# Substitutions in a minibinder against an SbsA Ig-like domain-containing protein

The target is an SbsA Ig-like domain-containing protein from Planctomycetota.

Target sequence: MTQRSDDISPRTNFHRHDLSQPASSPVARQFDARDNASFVWSFPTRSRTMSRALFAVIALTLFLDVAGRADDVTLASMPPVVVKTNPVAGASDVDPKVAEIRVTFSKPMADESWSWSTLSEESFPQVNGKPSYQKDQRTCVLPVKLLPGKTYAIWINSNKFHNFKDPDGRPAVPYLLVFKTSE

Starting binder: EEEEEALERLYRFWLAFFPPPVENPEELTLEEVREIYYRQYRENQRIQRYLERNLSPRILFFQ

Predicted starting complex, target first:
């Protein structure tokens, strides 16, 4: 029976030639500022009859309800984002004896689901074990073997492979981790 | 050689906008998480454009 390291690791995606990927990433259009472009412009003054005062109260109540629902972005509803890595992102003198890479997300993540993805074979570390989450479900640990004097670049999710996700299936924003080991 | 030079250029490009470490990742407010989200979203866009223009297709999104 396999060790599960391969079954659970999305590294079987090494071919990464699944051309079902959209030719253009629509992500920028989905987050067009027009969807949330400061609908916060001040209230127009109520300029009509007394029944308009009643409308103003109803409209304010409905506005508060809609504004509350429209602004119901919460920590739980936000997609996960990388908030910390070890090695520290951008570090230039990482000890090559470091045996693991860690990524910490802004919220708990779905277990047994990750995409540690390759930018290039030269810059991807040798994997030395199955990834796992710490008990908090926020920090995923990838066992590795690092070499001295190397630049490493690791996709934590990518446009093609996005299995770092919260339990509701929201994928983490892709993050490119880059660091260098010392000599 | 060409790949090592390309990776060095990528590293220097990436450094120009990588975020500083978060001091208390367990105590982030919603506003802080939203800021990180939009920043990483923009950074990912910048990286994708950089890769399309500056690395060979063999390296781009190789996984």
């Amino acid at each position: 029976m396999t060790q599960r390291s391969d079954d659970i690791s999305p590294r079987t995606n090494f071919h990464r030639h699944d051309l079902s990927q959209p030719a253009s990433s629509p992500v920028a259009r989905q987050f067009d500022a027009r969807d949330n472009a400061s609908f916060v412009w001040s209230f127009p003054t109520r300029s009509r009859t007394m029944s308009r005062a009643l409308f103003a109260v109803i409209a304010l109540t409905l506005f508060l309800d809609v504004a509350g629902r429209a602004d119901d972005v919460t920590l739980a509803s936000m997609p996960p984002v990388v908030v910390k890595t070890n090695p520290v992102a951008g570090a230039s003198d990482v000890d090559p004896k470091v045996a693991e890479i860690r990524v910490t997300f802004s919220k708990p993540m779905a277990d047994e689901s990750w995409s540690w993805s390759t930018l290039s074979e030269e810059s991807f570390p040798q994997v030395n074990g199955k990834p796992s989450y710490q008990k908090d479900q926020r920090t995923c640990v990838l066992p590795v073997k690092l070499l001295p004097g190397k630049t490493y670049a690791i996709w934590i999710n990518s446009n093609k492979f996005h299995n770092f996700k919260d339990p509701d299936g929201r994928p983490a924003v892709p993050y490119l981790l880059v660091f260098k080991t010392s000599e | 050689e060409e790949e090592e030079e390309a990776l060095e250029r990528l590293y220097r490009f990436w450094l120009a906008f990588f975020p500083p470490p978060v001091e208390n990742p367990e105590e982030l407010t919603l506003e802080e998480v939203r800021e990180i989200y939009y920043r990483q979203y923009r950074e990912n866009q910048r990286i994708q454009r950089y890769l399309e223009r500056n690395l060979s297709p063999r390296i781009l999104f190789f996984q």

All structures and outcomes below were computed from models of the binding interface, not measured.

## Step 1: Positions 10, 11, 15 and 37

The binder received methionine in place of Leu10, histidine in place of Tyr11, phenylalanine in place of Leu15 and phenylalanine in place of Tyr37. On the target, Leu10 had grazed Leu176, Tyr11 and Leu15 had met Gly90, and Tyr37 had covered Met78, Pro79, Val81 and Val173.

This variant was predicted to bind much more weakly. His11 and Phe37 largely preserved their contacts, but Phe15 left the target, and binder residues 14 and 25 lost hydrogen bonds. Repositioning of the binder may have been the cost.

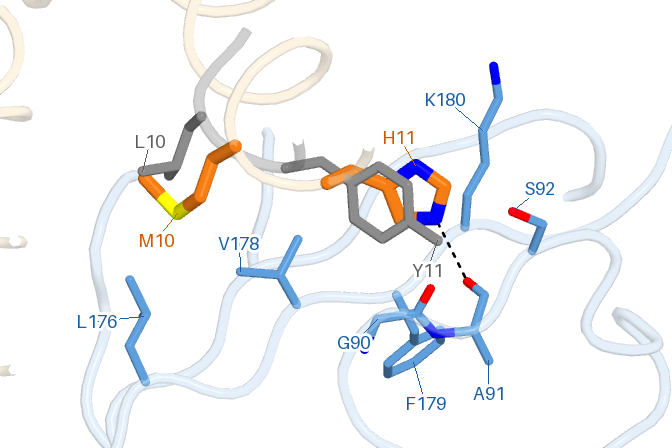
Histidine for Tyr11 and methionine for Leu10 near target Gly90 and Val178, old binder overlaid on the new pose, with old side chains gray, new ones orange and target residues blue. The close-ups each come from a single predicted structure, whose polar contacts are dashed; the text goes by what most predictions agree on, which may be fewer bonds.

## Step 2: Positions 14 and 34

Threonine went in place of Trp14, and glutamine in place of Arg34. Trp14 had lain against the target's Ala89, Gly90 and Val178 and hydrogen-bonded to its Leu176 backbone; Arg34 had touched its Met78.

The pair was predicted to bind more tightly and became the baseline. Gln34 kept its contact and Thr14 only brushed target Val178, but the binder's Val22 gained a backbone hydrogen bond with target Val83. Removing the bulky indole may have let the neighbouring loop settle.

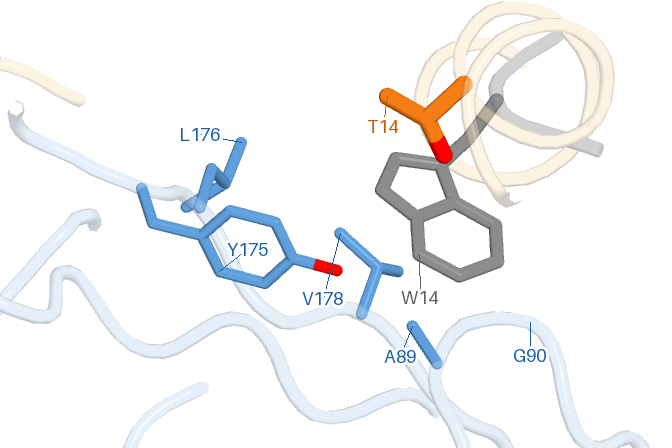
Threonine for Trp14, with target Ala89, Gly90, Leu176 and Val178.

## Step 3: Positions 58, 61, 62 and 63

The binder's tail took tyrosine in place of Arg58, valine in place of Phe61, glutamine in place of Phe62 and serine in place of Gln63. Only Phe61 had made firm contact, with target Leu119 and Ser120.

Predicted binding was about the same, so the baseline stayed. Val61 lost that contact while the binder's Ile59 picked up target Ser120, suggesting a loosely held tail.

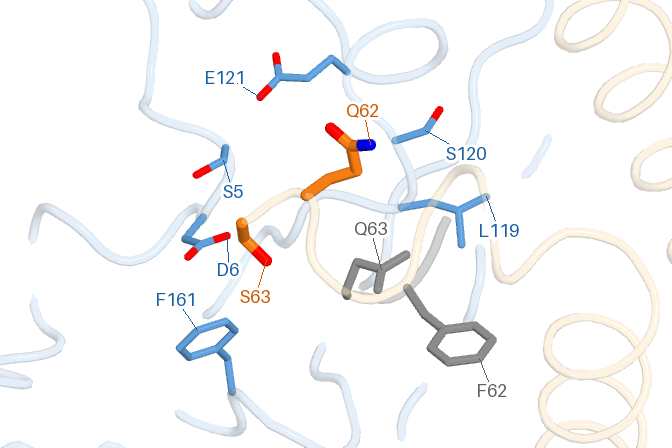
Serine for Gln63 and glutamine for Phe62 near target Glu121 and Phe161, old binder overlaid on the new pose.

## Step 4: Positions 29 and 40

Next came lysine in place of Thr29, which had skimmed target Leu75, and tryptophan in place of Gln40, which had touched target Tyr175 and hydrogen-bonded to the Val82 backbone.

The design was predicted to bind more weakly and was dropped. Lys29 remained peripheral, while Trp40 kept only the Tyr175 contact. A large, rigid ring may suit this spot poorly.

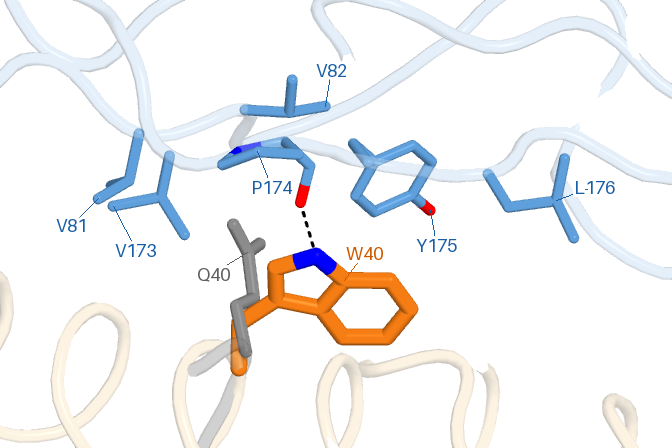
Tryptophan for Gln40, with target Val81, Val82 and Tyr175.

## Step 5: Positions 11 and 48

This step put arginine in place of Tyr11 and arginine in place of Gln48. Tyr11 had hydrogen-bonded to the target's Gly90 backbone and leaned on its Val178 and Lys180; Gln48 had touched its Trp155.

Predicted affinity hardly moved, and neither was adopted here. Arg11 preserved the Gly90 bond and Arg48 bonded to target Asn159, but the binder's Glu8 lost its salt bridge to target Lys180. Gains and losses probably cancelled.

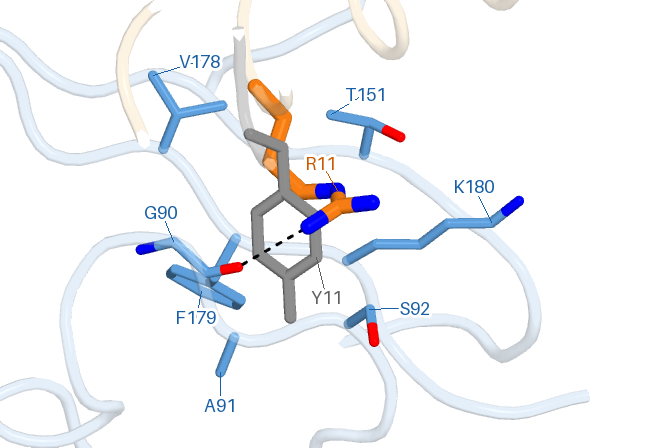
Arginine for Tyr11, with target Gly90, Val178 and Lys180.

## Step 6: Positions 38 and 41

The second helix received aspartate in place of Tyr38, which had no lasting contact, and leucine in place of Tyr41, which had grazed target Val173.

The prediction was essentially unchanged, as was the baseline. Leu41 sat more firmly on Val173 and Asp38 stayed free, so neither ring seemed essential.

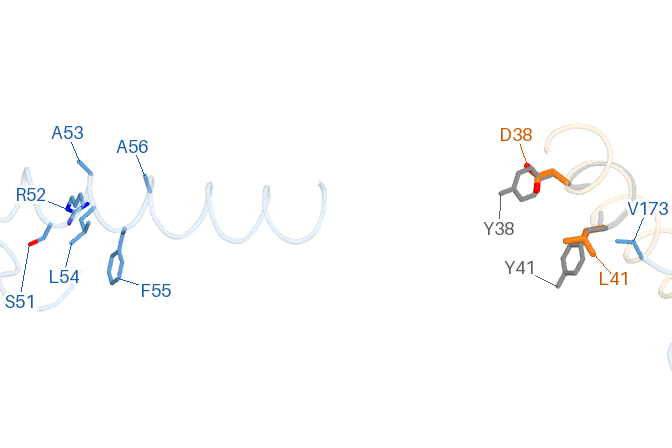
Leucine for Tyr41 and aspartate for Tyr38, with target Val173.

## Step 7: Positions 25, 40, 58 and 63

The substitutions were valine in place of Pro25, glutamate in place of Gln40, glutamate in place of Arg58 and phenylalanine in place of Gln63. On the target, Pro25 had touched Val83 and Thr104, Gln40 had met Val82 and Tyr175, and Gln63 had brushed Lys160; Arg58 had been free.

The variant was predicted to bind about as well and was not kept. Val25 still reached target Val83, and Phe63 found Trp155. Glu40 retained Tyr175 without the Val82 hydrogen bond, hinting that shape mattered more there than that bond.

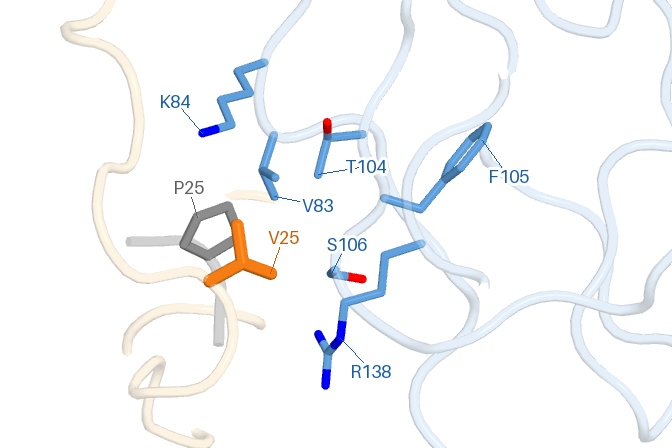
Valine for Pro25, with target Val83, Ser106 and Arg138.

## Step 8: Positions 11, 48, 61 and 62

Arginine in place of Tyr11 and arginine in place of Gln48 returned, alongside arginine in place of Phe61 and aspartate in place of Phe62. The first two had contacted the target's Gly90 region and Trp155 respectively; both phenylalanines had lain by its Leu119, Phe62 only loosely.

The combination was predicted to bind more tightly, and all four entered the baseline. Arg61 formed a salt bridge with target Glu121 and backbone hydrogen bonds with Thr118. Asp62 hydrogen-bonded to the target's Ser115, Ser117 and Trp116 backbone, and Thr14 gained a bond to its Gly90. Since the arginines at 11 and 48 had been neutral in step 5, the likeliest explanation was a polar tail matching this hydroxyl-rich stretch.

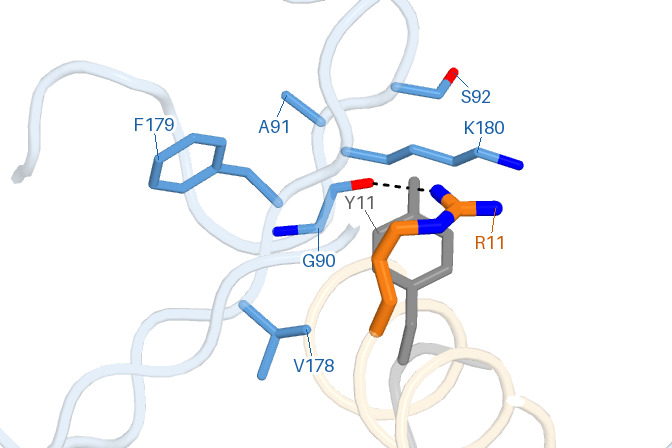
Arginine for Tyr11 near target Gly90, Val178 and Phe179, old binder overlaid on the new pose.

## Step 9: Positions 18, 28, 40 and 58

This step tried glutamate in place of Phe18, phenylalanine in place of Leu28, serine in place of Gln40 and threonine in place of Arg58. Phe18 and Gln40 had both rested on target Tyr175, Leu28 had grazed Val83, and Arg58 had touched Ser120.

Predicted binding was far weaker, leaving the baseline intact. Phe28 leaned on target Val83, but the binder's Val22 and Pro25 lost interactions there. Glu18 and Thr58 disengaged, and Ser40 fell short of Tyr175. Uncovering that aromatic ring plausibly contributed.

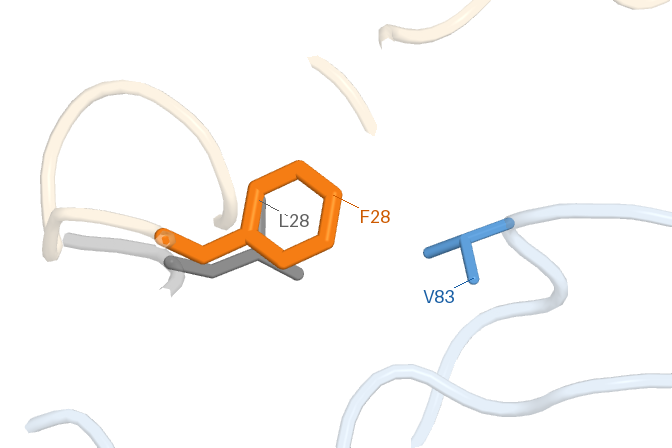
Phenylalanine for Leu28 beside target Val83, old binder overlaid on the new pose.

## Step 10: Positions 8 and 36

Aspartate went in place of Glu8, by then without a stable partner, and leucine in place of Ile36, which had sat against target Val81.

Though conservative, the pair was predicted to bind more weakly and was discarded. Leu36 only skimmed Val81, and the binder's Arg61 lost its salt bridge. Isoleucine's branching may fit better, although Asp8, now brushing target Lys180, could also have mattered.

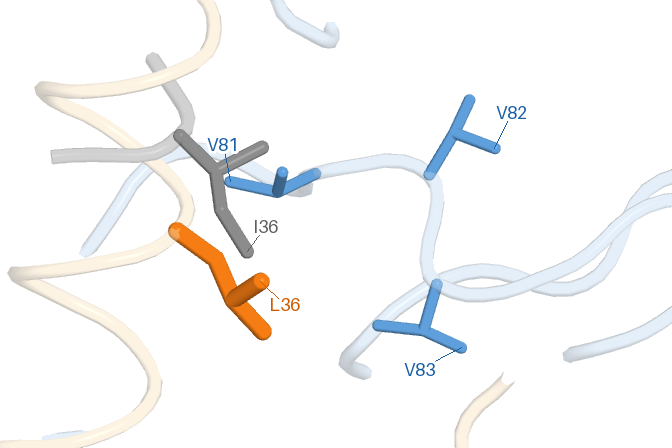
Leucine for Ile36, with target Val81, Val82 and Val83.

## Step 11: Positions 2 and 59

The binder took threonine in place of Glu2, which had touched nothing consistently, and tyrosine in place of Ile59, which had brushed target Thr118.

It was predicted to bind more weakly and was set aside. Tyr59 made only light contact with target Leu119 and Ser120, while the distant Thr14 lost its bond to target Gly90. The local contacts did not explain the decline.

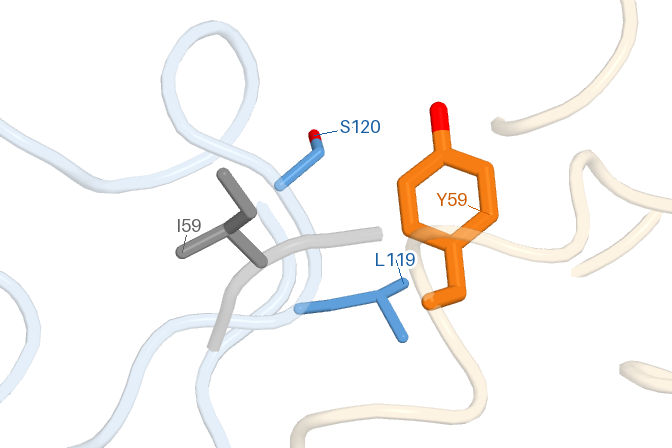
Tyrosine for Ile59 near target Leu119 and Ser120, old binder overlaid on the new pose.

## Step 12: Positions 11, 14, 34 and 50

Here the substitutions were phenylalanine in place of Arg11, tryptophan in place of Thr14, leucine in place of Gln34 and phenylalanine in place of Tyr50. Arg11 and Thr14 had both hydrogen-bonded to the target's Gly90 backbone, Gln34 had touched its Met78, and Tyr50 had been free.

The variant was predicted to bind much more weakly and was rejected. Phe11 and Trp14 spread widely over the target, but neither bonded to Gly90. The added bulk apparently could not replace those polar anchors.

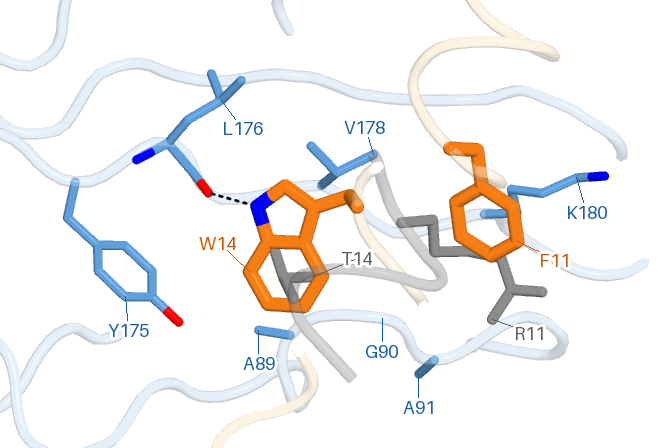
Phenylalanine for Arg11 and tryptophan for Thr14, with target Gly90, Leu176 and Val178.

## Step 13: Positions 16 and 41

Glutamate went in place of Ala16, which had no regular contact, and arginine in place of Tyr41, which had skimmed target Asp18 and Val173.

Predicted binding held level, and the baseline stood. Glu16 stayed free and Arg41 only brushed Val173, suggesting tolerant positions at the rim.

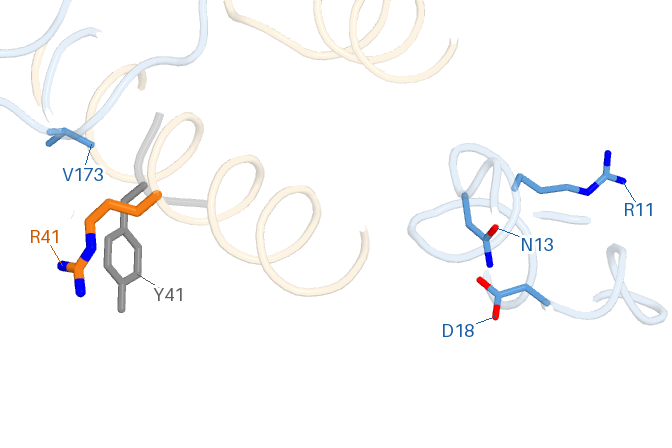
Arginine for Tyr41, with target Asp18 and Val173.

## Step 14: Positions 10, 26, 33 and 47

This step introduced isoleucine in place of Leu10, aspartate in place of Glu26, alanine in place of Val33 and asparagine in place of Ile47. On the target, Leu10 had touched Leu176, Glu26 had grazed Arg138, Val33 had nestled among Leu75, Met78 and Ser106, and Ile47 had covered Trp155 and Leu176.

A large drop in affinity was predicted, so none was kept. Asp26 gained a salt bridge to target Arg138, but Ala33 reached only Met78 and Asn47 scarcely met Leu176. The lost hydrophobic packing probably outweighed the new charge pair.

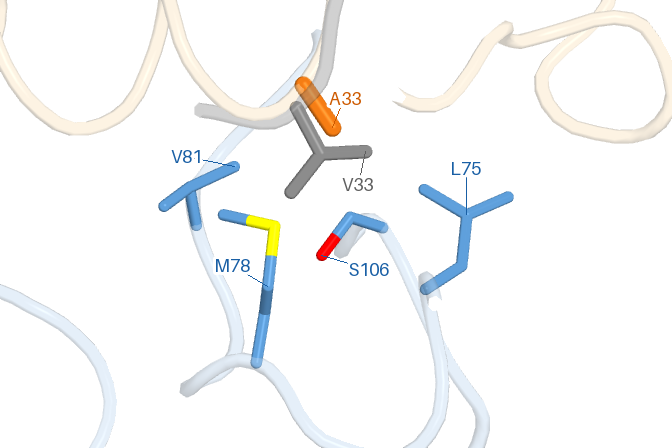
Alanine for Val33, with target Leu75, Met78 and Ser106.

## Step 15: Positions 7, 9, 15 and 17

The first helix received phenylalanine in place of Leu7, glutamine in place of Arg9, phenylalanine in place of Leu15 and isoleucine in place of Phe17. Leu7 had touched target Ser123 and Thr151, and Leu15 target Gly90; the others had been free.

The result was predicted to bind more weakly and was not adopted. Phe7 traded Thr151 for the target's Leu119 and Ser120, while Phe15 stayed on Gly90. The rings may have fitted less well than leucines.

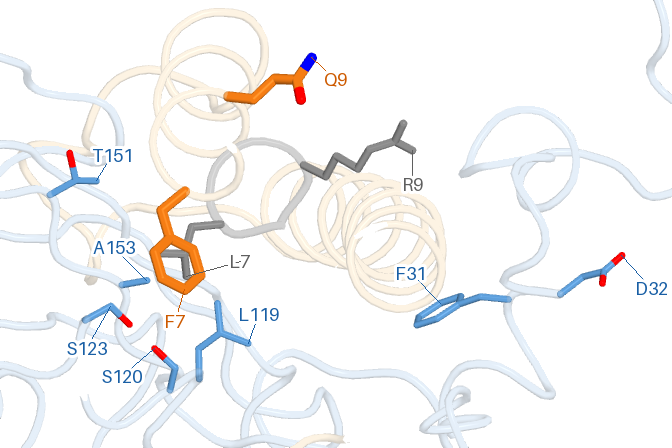
Phenylalanine for Leu7 and glutamine for Arg9, with target Leu119, Ser123 and Thr151.

## Step 16: Positions 11, 50, 51 and 58

Next were proline in place of Arg11, leucine in place of Tyr50, tryptophan in place of Leu51 and methionine in place of Arg58. Arg11 had bonded to target Gly90, Leu51 had touched Leu119 and Arg58 Ser120; Tyr50 had lacked a partner.

This design was predicted to bind far more weakly and was dropped. Trp51 kept its contact, but Pro11 touched only target Thr151. Proline cannot donate a hydrogen bond and tends to disrupt helices, making it the likeliest cause.

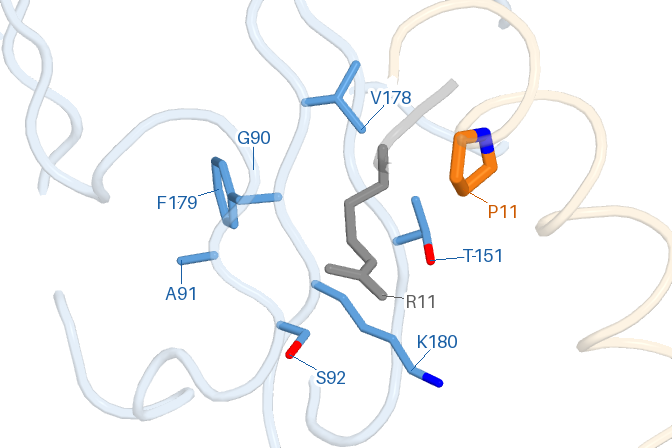
Proline for Arg11, with target Gly90, Thr151 and Val178.

## Step 17: Positions 1 and 59

Glutamine went in place of the unengaged Glu1, with tyrosine again in place of Ile59, which had grazed target Thr118.

Weaker binding was predicted, and the baseline remained. Tyr59 settled on target Ser120, but its neighbours Arg58 and Leu60 lost their contacts. Taken with step 11, this suggested that tyrosine here unsettled the binder's seating.

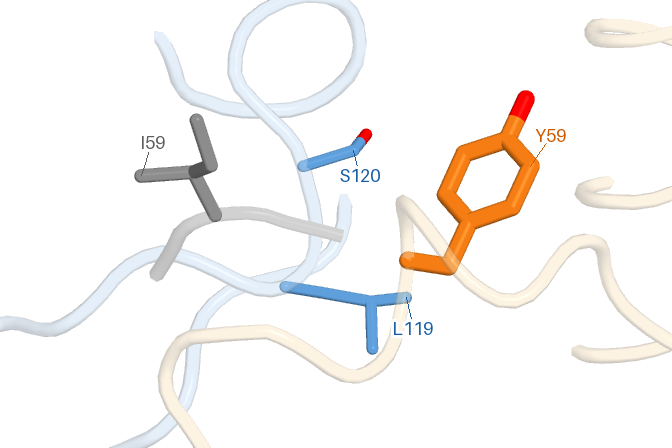
Tyrosine for Ile59 near target Leu119 and Ser120, old binder overlaid on the new pose.

## Step 18: Positions 17, 23, 44 and 61

The binder took leucine in place of Phe17, lysine in place of Glu23, methionine in place of Asn44 and methionine in place of Arg61. Phe17 had been free. On the target, Glu23 had brushed Lys84, Asn44 had hydrogen-bonded to the Pro174 backbone, and Arg61 had paired with Glu121.

The variant was predicted to bind much more weakly and was rejected. Both methionines made broad contact, but the Pro174 bond and Glu121 salt bridge vanished, as did the binder's backbone bond to target Val83. Nonpolar bulk again seemed a poor trade for specific polar interactions.

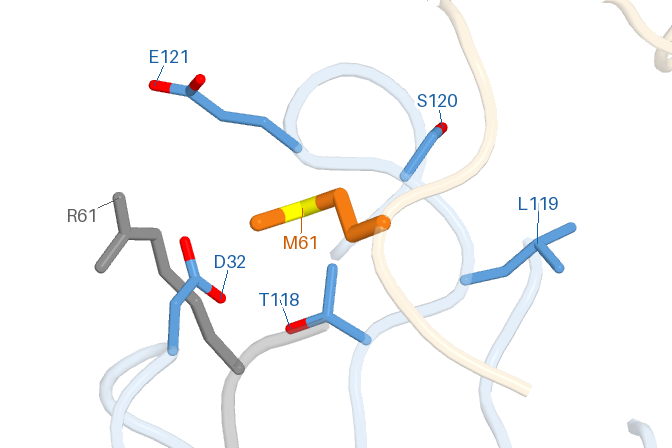
Methionine for Arg61 near target Thr118 and Glu121, old binder overlaid on the new pose.

## What this target wants from a binder

The best design came from step 8 and carried Arg11, Thr14, Gln34, Arg48, Arg61 and Asp62. It was predicted to bind far more tightly than the starting binder, with a confidently modelled interface.

Final binder: EEEEEALERLRRFTLAFFPPPVENPEELTLEEVQEIYYRQYRENQRIRRYLERNLSPRILRDQ

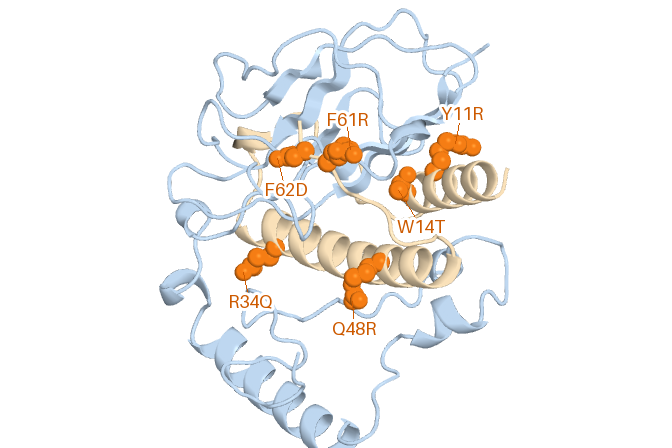
The final complex, target pale blue and binder pale orange, with side chains that differ from the start as orange spheres.

Most substitutions came in groups, so preferences at single positions are inferences. The predictions favored hydrogen-bond donors at binder positions 11 and 14, long and small respectively, facing the target's Gly90 backbone. They also favored Asn44 against the target's Pro174 backbone, and a polar tail, with Arg61 facing target Glu121 and Asp62 facing Ser115 and Ser117.

Hydrophobic side chains carried much of the rest. The binder's Leu30, Val33, Ile36 and Tyr37 covered the target patch around Leu75, Met78 and Val81, while Ile47 sat on target Trp155 and Leu176. Phe18 and Gln40 covered target Tyr175, and Val22 paired with the backbone of target Val83. Binder positions 16, 38 and 41 appeared tolerant.

The predictions went against designs with large rings at binder positions 7, 14, 15, 40 or 59, proline at 11, a smaller residue at 33, a polar one at 47, or polar anchors exchanged for nonpolar bulk.